Interviewer: Which surface does this antibody Fv cover on the RQC P-site tRNA stabilizing factor from Listeria innocua serovar 6a? Here are the sequences.

Target: MATTMRLDKYLKVSRLIKRRTVAKEVAEKGRIAVNGVTAKPGTNVKSGDELVIRFGPKIVTAKIERLEENAKKEQATEMYTILKEERTDESR

Starting design: VH: QVQLVQSGAEVKKPGASVKLSCKASGYIFTLYIMNWVRQAPGQGLEWIGRIQIQNDYTSYAQKFQGRATLTADESTSTAYMELSSLRSEDTAVYFCAREKTRSTYRWFDYWGQGTLVTVSS VL: DIQMTQSPSSLSASVGDRVTITCRASQSISDRLNWYQQKPGKAPKLLIYAASTLQSGVPSRFSGSGSGTDFTLTISSLQPEDFATYYCQQSSIYGSTFGQGTKVEIK

Predicted complex (target, then binder):
Amino acid sequence: MATTMRLDKYLKVSRLIKRRTVAKEVAEKGRIAVNGVTAKPGTNVKSGDELVIRFGPKIVTAKIERLEENAKKEQATEMYTILKEERTDESR
Amino acid sequence: QVQLVQSGAEVKKPGASVKLSCKASGYIFTLYIMNWVRQAPGQGLEWIGRIQIQNDYTSYAQKFQGRATLTADESTSTAYMELSSLRSEDTAVYFCAREKTRSTYRWFDYWGQGTLVTVSS
Amino acid sequence: DIQMTQSPSSLSASVGDRVTITCRASQSISDRLNWYQQKPGKAPKLLIYAASTLQSGVPSRFSGSGSGTDFTLTISSLQPEDFATYYCQQSSIYGSTFGQGTKVEIK
Repeated sequence: MATTMRLDKYLKVSRLIKRRTVAKEVAEKGRIAVNGVTAKPGTNVKSGDELVIRFGPKIVTAKIERLEENAKKEQATEMYTILKEERTDESR
Repeated sequence: QVQLVQSGAEVKKPGASVKLSCKASGYIFTLYIMNWVRQAPGQGLEWIGRIQIQNDYTSYAQKFQGRATLTADESTSTAYMELSSLRSEDTAVYFCAREKTRSTYRWFDYWGQGTLVTVSS
Repeated sequence: DIQMTQSPSSLSASVGDRVTITCRASQSISDRLNWYQQKPGKAPKLLIYAASTLQSGVPSRFSGSGSGTDFTLTISSLQPEDFATYYCQQSSIYGSTFGQGTKVEIK
């Protein structure tokens, strides 16, 4: 069990971003912050870190619960807690 | 703002199948798990199964294994439950419920309004 | 399969009463237990998760306690809107089971 994991791998294994190529692109474009600091695909993350992810008009804030390098599908949602979901355009 | 809106009541004959829908809005559909729970008239809550939307992983209560099928359509934010080989004891209100997780804790924080399925000759 | 047994199956109480409902698991579930309230014709509503954590918007007269196999839901001073059926639920990666329910009726 690793104490840290690359951000891009974490996003893929947890399925927070379903496609790895999208996860890498989002991180490379500076659309992910780890504990308030803009992160890169290779940024190491750990349990307790707070992720803020921008998906176009949506912003998701999540807490990393645990790191599982070889997580089974059924475990994926246990790796994170969604703290907040927001829309940037405030459309109703 | 989170809403789960379920399809309308169904009347079926024994041996038929039914497919119910649950349309989600007000949240990012793929980040959560959808559960299905039923309640026969005057009876308690009975868990049927769950689907993890992001990876299509499903699990079912033993009683429903082989009869219930859970699916989801990400493009329409809609979860589905199909129950085959219906019997009169399948008469119940069927609920969808969103599951929130924190580590190994799981709870159902939002529920649909329920769909009555009546199975009679 | 984990069985959840509630006691009592029903009870009658007056406004202002302290109400206690118990839930017993057939094996240890740590604190992975939730409580729901259901009124006739309505969907269940979450009250408490993780044995003792009160859901947002739920009045503080509701409280939960317990760990392992024995759990309690307490309503410190019953209100008219609390007449309903209450369900406990265990839930884990392996599945979920509800108790049979406890109906709280007006005396």

Designer: It covers a helix spanning Lys73 to Glu78, strands carrying Val60, Ile82 and Glu85, and a loop around Arg15. The heavy chain (HC) makes most contacts, the light chain (LC) few. Numbering is sequential along each chain, and residues without an HC or LC label are the target's. All structures and mutation effects here are computed predictions, not measurements.

Interviewer: The starting design is our incumbent, the best so far, against which each step is judged. What does LC I93H do?

Designer: LC Ile93, in CDR3, rests against Glu74 and Gln75. The mutant ranks worse. Histidine keeps both contacts, while HC Gln54 loses a hydrogen bond and HC Gln52 gains one, so the contacts offer no clear explanation.

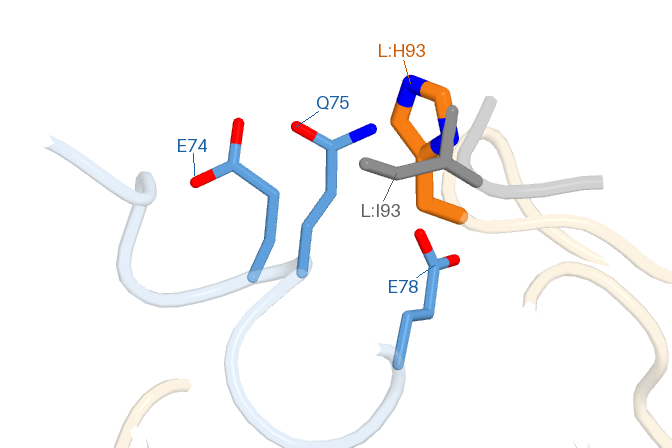
LC I93H beside Glu74, Gln75 and Glu78, with the old side chain gray, the new one orange and target residues blue. The close-ups each come from a single predicted structure, whose polar contacts are dashed; the text follows the consensus of the predictions, so the two can differ.

Interviewer: And HC I28A, in CDR1?

Designer: HC Ile28 packs against Lys58 and Glu85, and its backbone hydrogen-bonds to Glu85. The predicted effect is negative. Alanine retains the backbone bond but loses the packing, probably because a methyl group cannot reach across to the strands.

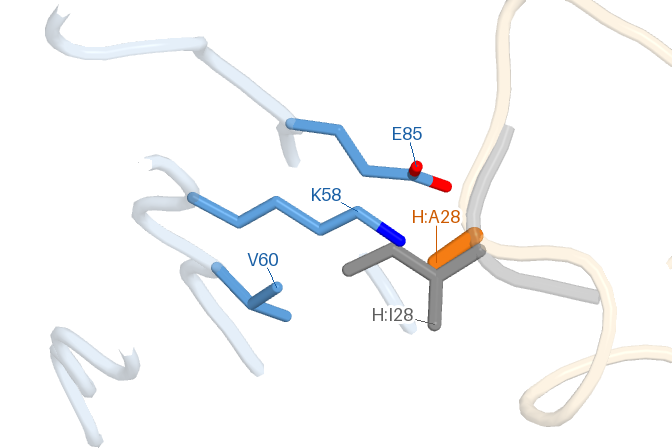
HC I28A with Lys58, Val60 and Glu85.

Interviewer: What about HC Y27G, L31A and S103F together?

Designer: HC Tyr27 grazes Glu85, and HC Ser103 brushes Glu65, Glu78 and Thr81. HC Leu31 nestles against Leu16, Val60 and Ile82, with a backbone hydrogen bond to Tyr80. This variant ranks far worse, and no reliable complex emerges. Losing leucine's hydrophobic packing is a plausible cause, but the mutations cannot be separated.

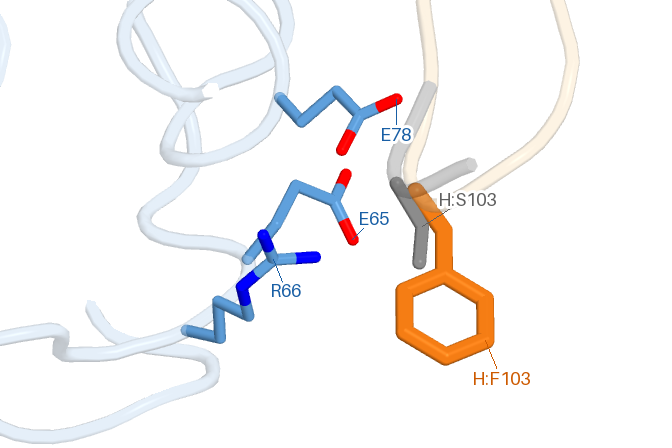
HC S103F overlaid on the earlier design's pose, near Glu65, Arg66 and Glu78.

Interviewer: How does HC L31R fare alone?

Designer: It replaces that same leucine against Leu16, Val60 and Ile82. The design is predicted to bind much worse, with no dependable placement on the target. This nonpolar patch probably offers little to repay burying arginine's charge.

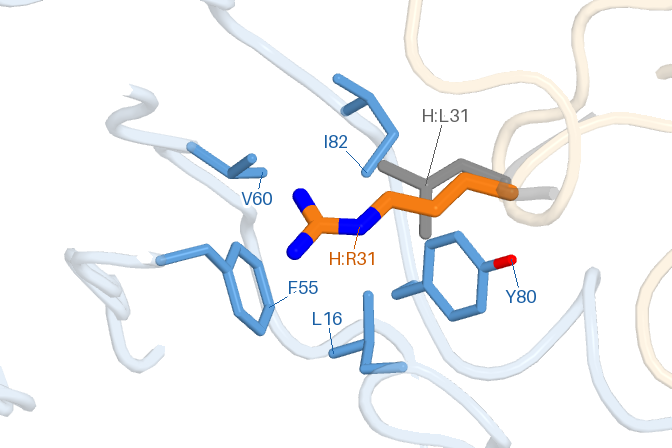
HC L31R overlaid on the earlier design's pose, with Leu16, Phe55, Val60, Tyr80 and Ile82.

Interviewer: What happens with HC I28F?

Designer: Again, the isoleucine lies against Lys58 and Glu85. The predicted effect is positive, making this the incumbent. Phenylalanine keeps those contacts and the backbone bond, and also reaches Val60 and Arg87, while HC Gln52 and HC Gln54 rearrange their hydrogen bonds. The broad ring likely covers both the valine and the hydrocarbon stems of the charged residues, which fits alanine's poorer result.

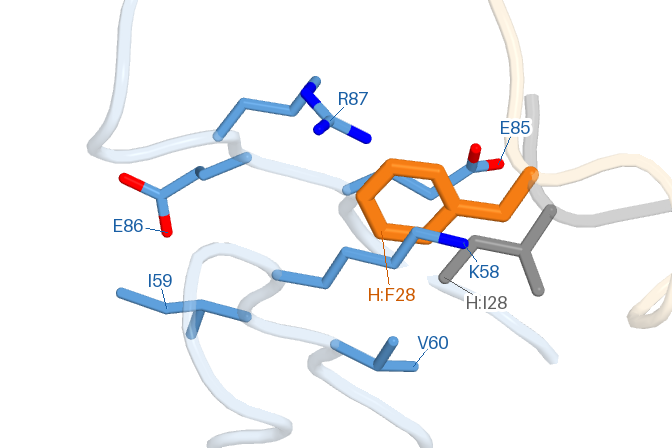
HC I28F among Lys58, Ile59, Val60, Glu85, Glu86 and Arg87.

Interviewer: And LC I93P?

Designer: In the incumbent, LC Ile93 touches Glu74, Gln75 and Glu78. Proline ranks far worse. It touches only Glu78, and the salt bridge from HC Arg106 to that residue disappears, as does the bond from HC Gln52 to the Lys73 backbone. Its rigid ring may reshape the loop and unsettle neighbouring contacts along the helix.

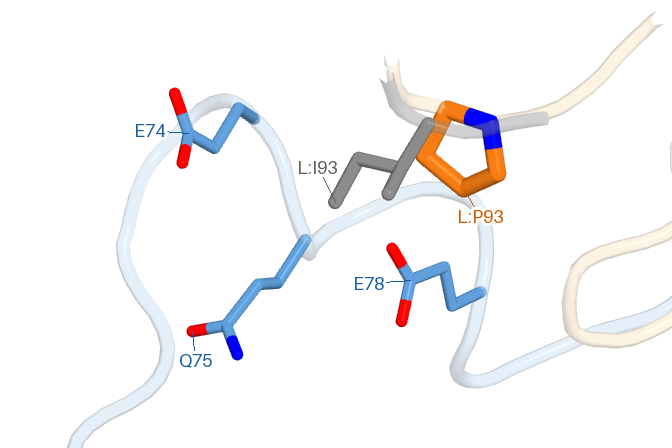
LC I93P with Glu74, Gln75 and Glu78.

Interviewer: Take HC Y32F, R102K and R106E as one step.

Designer: HC Tyr32 packs against Glu85 and hydrogen-bonds to it, HC Arg102 leans on Thr81, and HC Arg106 pairs with Glu78. The predicted effect is strongly negative, leaving the binding arrangement uncertain. Phenylalanine lacks tyrosine's hydroxyl, and the new glutamate could repel Glu78; either might contribute.

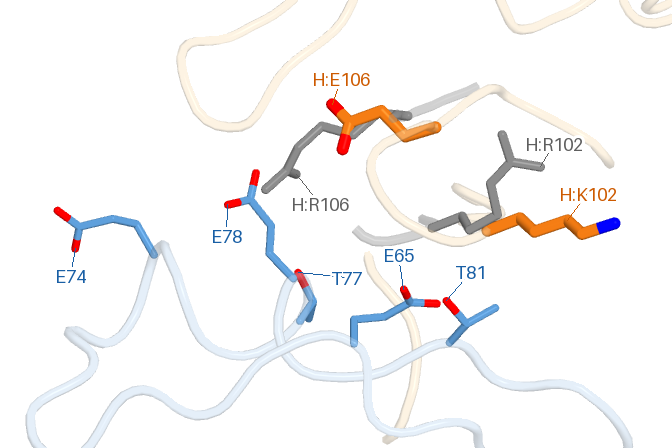
HC R106E and R102K overlaid on the earlier design's pose, with Glu65, Glu74, Thr77, Glu78 and Thr81.

Interviewer: What of HC Y57W and R106S with LC I93T?

Designer: All three sites face the helix: HC Tyr57 covers Lys73 and Glu74, HC Arg106 bridges to Glu78, and LC Ile93 meets Glu74, Gln75 and Glu78. Together the mutations rank much worse. Tryptophan holds only Glu74, serine makes no stable contact, and threonine keeps only Glu78, adding a hydrogen bond. That bond apparently cannot offset the combined losses.

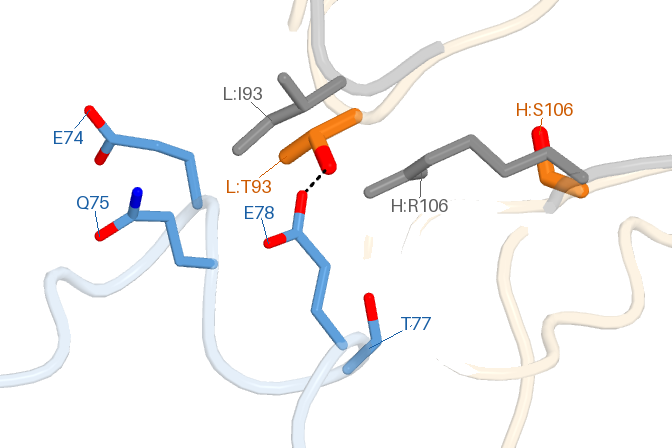
LC I93T and HC R106S with Glu74, Gln75, Thr77 and Glu78.

Interviewer: And HC Y57S by itself?

Designer: The tyrosine, in CDR2, spans Lys73 and Glu74. With serine, the Fv is predicted to bind worse. Only the Lys73 contact remains, and HC Gln52 loses its bond to the Glu74 backbone. Tyrosine's shape may suit covering both residues, which neither serine nor tryptophan manages.

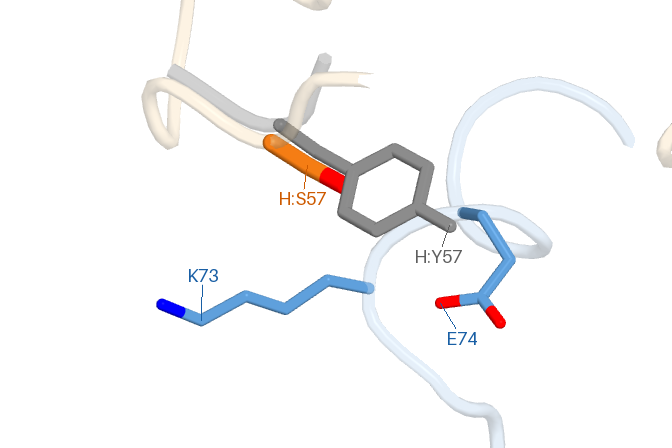
HC Y57S beside Lys73 and Glu74.

Interviewer: What does HC F28N do?

Designer: HC Phe28 lies across Lys58, Val60, Glu85 and Arg87. Asparagine has a large negative predicted effect, and the model cannot place the Fv with confidence. A short polar amide is presumably a poor substitute for broad nonpolar packing.

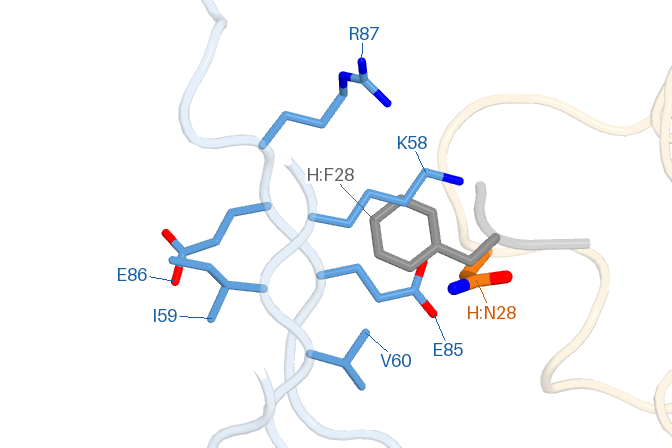
HC F28N with Lys58, Ile59, Val60, Glu85, Glu86 and Arg87.

Interviewer: How about HC Y32F, R102D and R106Y?

Designer: The original residues engage Glu85, Thr81 and Glu78, respectively. This combination ranks far worse and yields no trustworthy structure. It removes the hydroxyl and two positive charges while adding an acid near an acidic surface, so there are several possible causes.

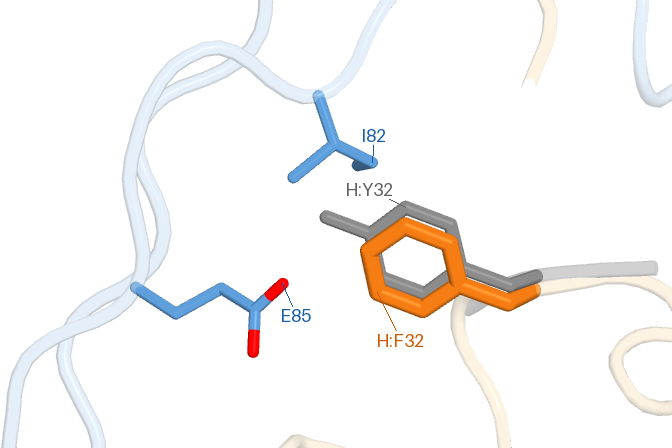
HC Y32F with Ile82 and Glu85.

Interviewer: And HC Y32F with N55E and T104G?

Designer: HC Tyr32 bonds to Glu85, HC Asn55 packs on Lys73 and bonds to its backbone, and HC Thr104 skims Arg66 and Glu78. Predicted binding is much worse, without a settled arrangement. Besides the missing hydroxyl, glutamate cannot donate a hydrogen bond as asparagine's amide does, and glycine may loosen the loop.

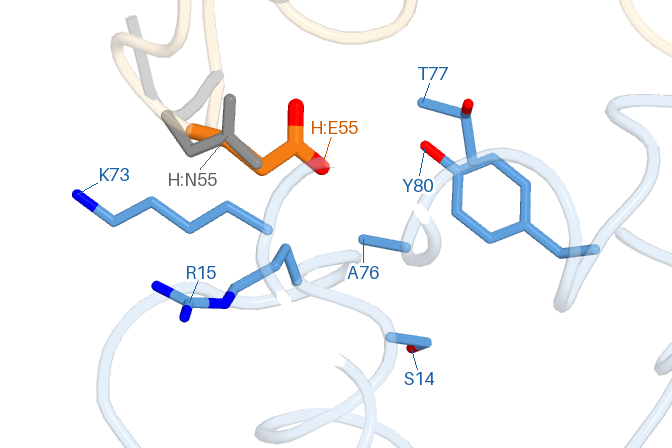
HC N55E with Ser14, Arg15, Lys73, Ala76, Thr77 and Tyr80.

Interviewer: What about HC L31R, Y32F and T104I?

Designer: HC Leu31 now contacts Val60, Ile82 and Glu85, HC Tyr32 holds Glu85, and HC Thr104 lightly meets Arg66 and Glu78. The variant ranks far worse, again with no reliable complex. HC L31R did that alone earlier, so we learn little about its companions. Every variant containing HC Y32F has fared badly, but none isolates it.

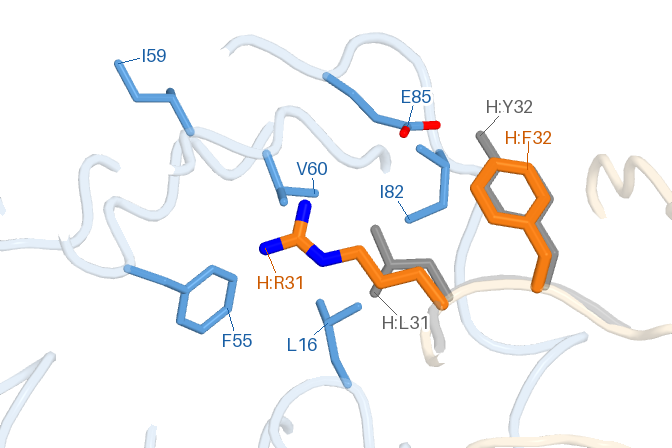
HC L31R and Y32F overlaid on the earlier design's pose, with Leu16, Phe55, Ile59, Val60, Ile82 and Glu85.

Interviewer: And HC T104N alone?

Designer: The threonine only brushes Arg66 and Glu78. The ranking is about the same, so the incumbent stays. Asparagine just grazes Glu78, suggesting that this side chain contributes little.

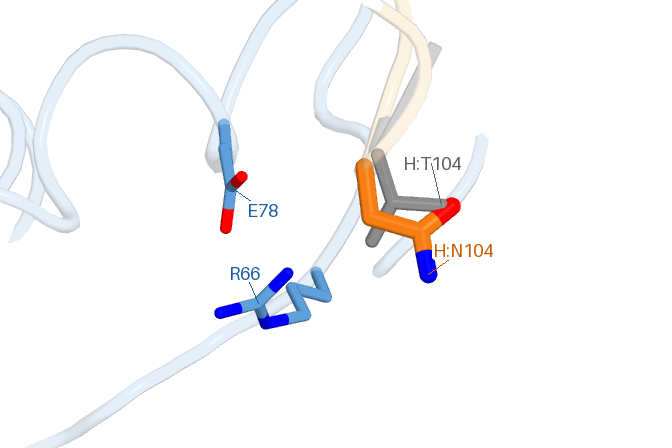
HC T104N near Arg66 and Glu78.

Interviewer: What comes of HC K100Y, in CDR3?

Designer: HC Lys100 makes only glancing contact with Ile82 in the incumbent. The mutant is predicted to bind better and becomes the incumbent, retaining HC I28F. Tyrosine packs against Thr81 and hydrogen-bonds to the Ile82 backbone. Nearby, HC Thr101 gains packing on Thr77 and HC Arg106 on Glu78, though LC Ile93 releases Gln75. A firm ring with a polar tip probably suits this exposed strand more than flexible lysine does.

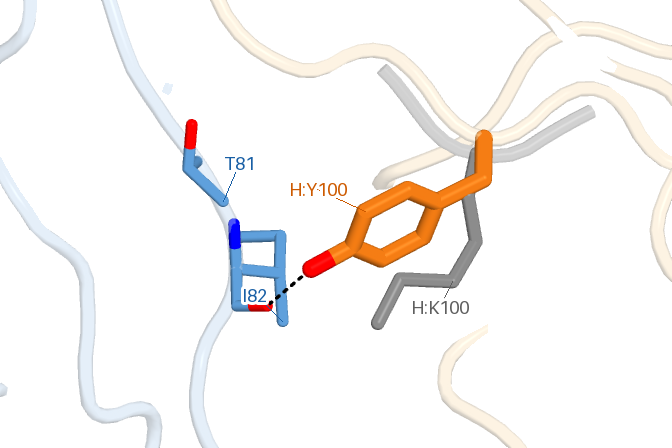
HC K100Y with Thr81 and Ile82.

Interviewer: And HC I33T, S103G and R106H together?

Designer: HC Ile33 sits on Thr77 and HC Ser103 on Glu65. HC Arg106 packs and forms a salt bridge with Glu78, and bonds to the Glu74 backbone. The predicted effect is positive, and all three carry forward into the new incumbent. Threonine and glycine touch the target only lightly, histidine packs against Glu78 and hydrogen-bonds to it, and HC Gln52 now reaches Thr77. Smaller residues may let the loops settle differently. No single mutation can take the credit, but the salt bridge appears dispensable in this setting.

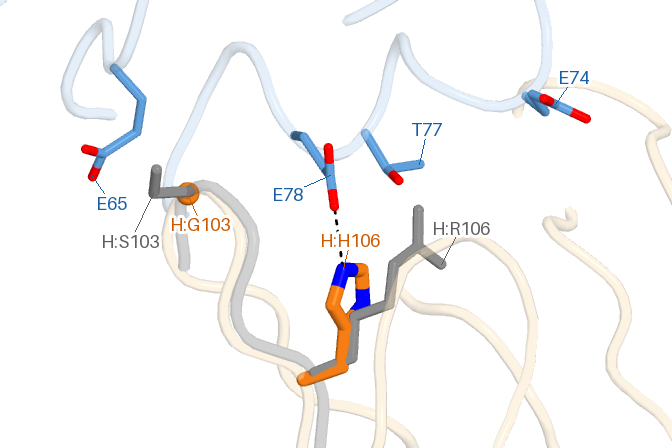
HC R106H and S103G with Glu65, Glu74, Thr77 and Glu78.

Interviewer: What does HC T104L do?

Designer: HC Thr104 now packs against Glu78. The predicted effect is essentially neutral, and the incumbent stands. Leucine merely skims Arg66 and Glu78. Since asparagine also made little difference, the position seems tolerant of both polar and nonpolar side chains.

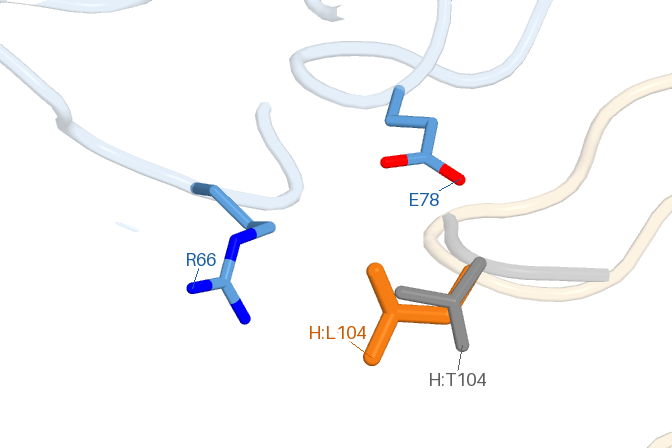
HC T104L near Arg66 and Glu78.

Interviewer: Which design is best overall?

Designer: The one carrying HC I28F, I33T, K100Y, S103G and R106H, with the LC unchanged. It ranks far better than the start and has a confidently predicted interface, though real binding remains unknown.

Final design: VH: QVQLVQSGAEVKKPGASVKLSCKASGYFFTLYTMNWVRQAPGQGLEWIGRIQIQNDYTSYAQKFQGRATLTADESTSTAYMELSSLRSEDTAVYFCAREYTRGTYHWFDYWGQGTLVTVSS VL: DIQMTQSPSSLSASVGDRVTITCRASQSISDRLNWYQQKPGKAPKLLIYAASTLQSGVPSRFSGSGSGTDFTLTISSLQPEDFATYYCQQSSIYGSTFGQGTKVEIK

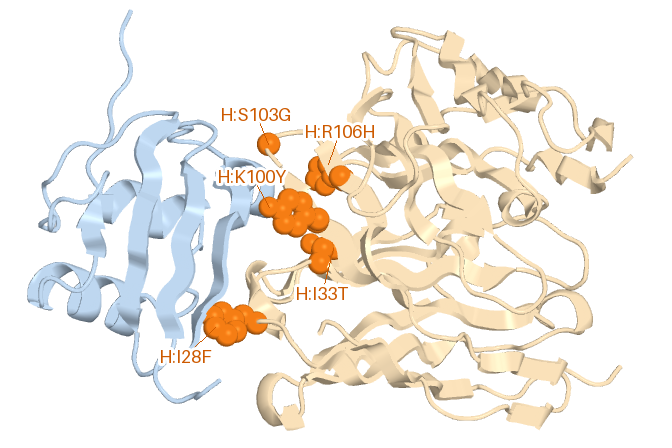
The whole final complex, with the target pale blue, the binder pale orange and side chains that differ from the start as orange spheres.

Interviewer: So what does this target want from a binder?

Designer: On the strands, the predictions favor nonpolar cover around Val60 and Ile82, from an aromatic HC Phe28 and an aliphatic HC Leu31. They also favor HC Tyr100, packing on Thr81 and bonding to the Ile82 backbone. Keeping HC Tyr32 against Glu85 looks prudent, although its role is never isolated.

Along the helix, they favor HC Tyr57 across Lys73 and Glu74, and LC Ile93 against Glu74 and Glu78. The best design also offers Glu78 a hydrogen-bonding partner, HC His106, alongside small residues at HC 33 and 103. Its amides, HC Gln52, HC Gln54 and HC Asn55, bond to the target backbone, and framework HC Glu74 pairs with Lys18.

HC 104 leaves room for choice. The predictions argue against small or polar residues at HC 28, arginine at HC 31, serine at HC 57, and histidine or especially proline at LC 93. More tentatively, they discourage adding acids to HC CDR3 near Glu78.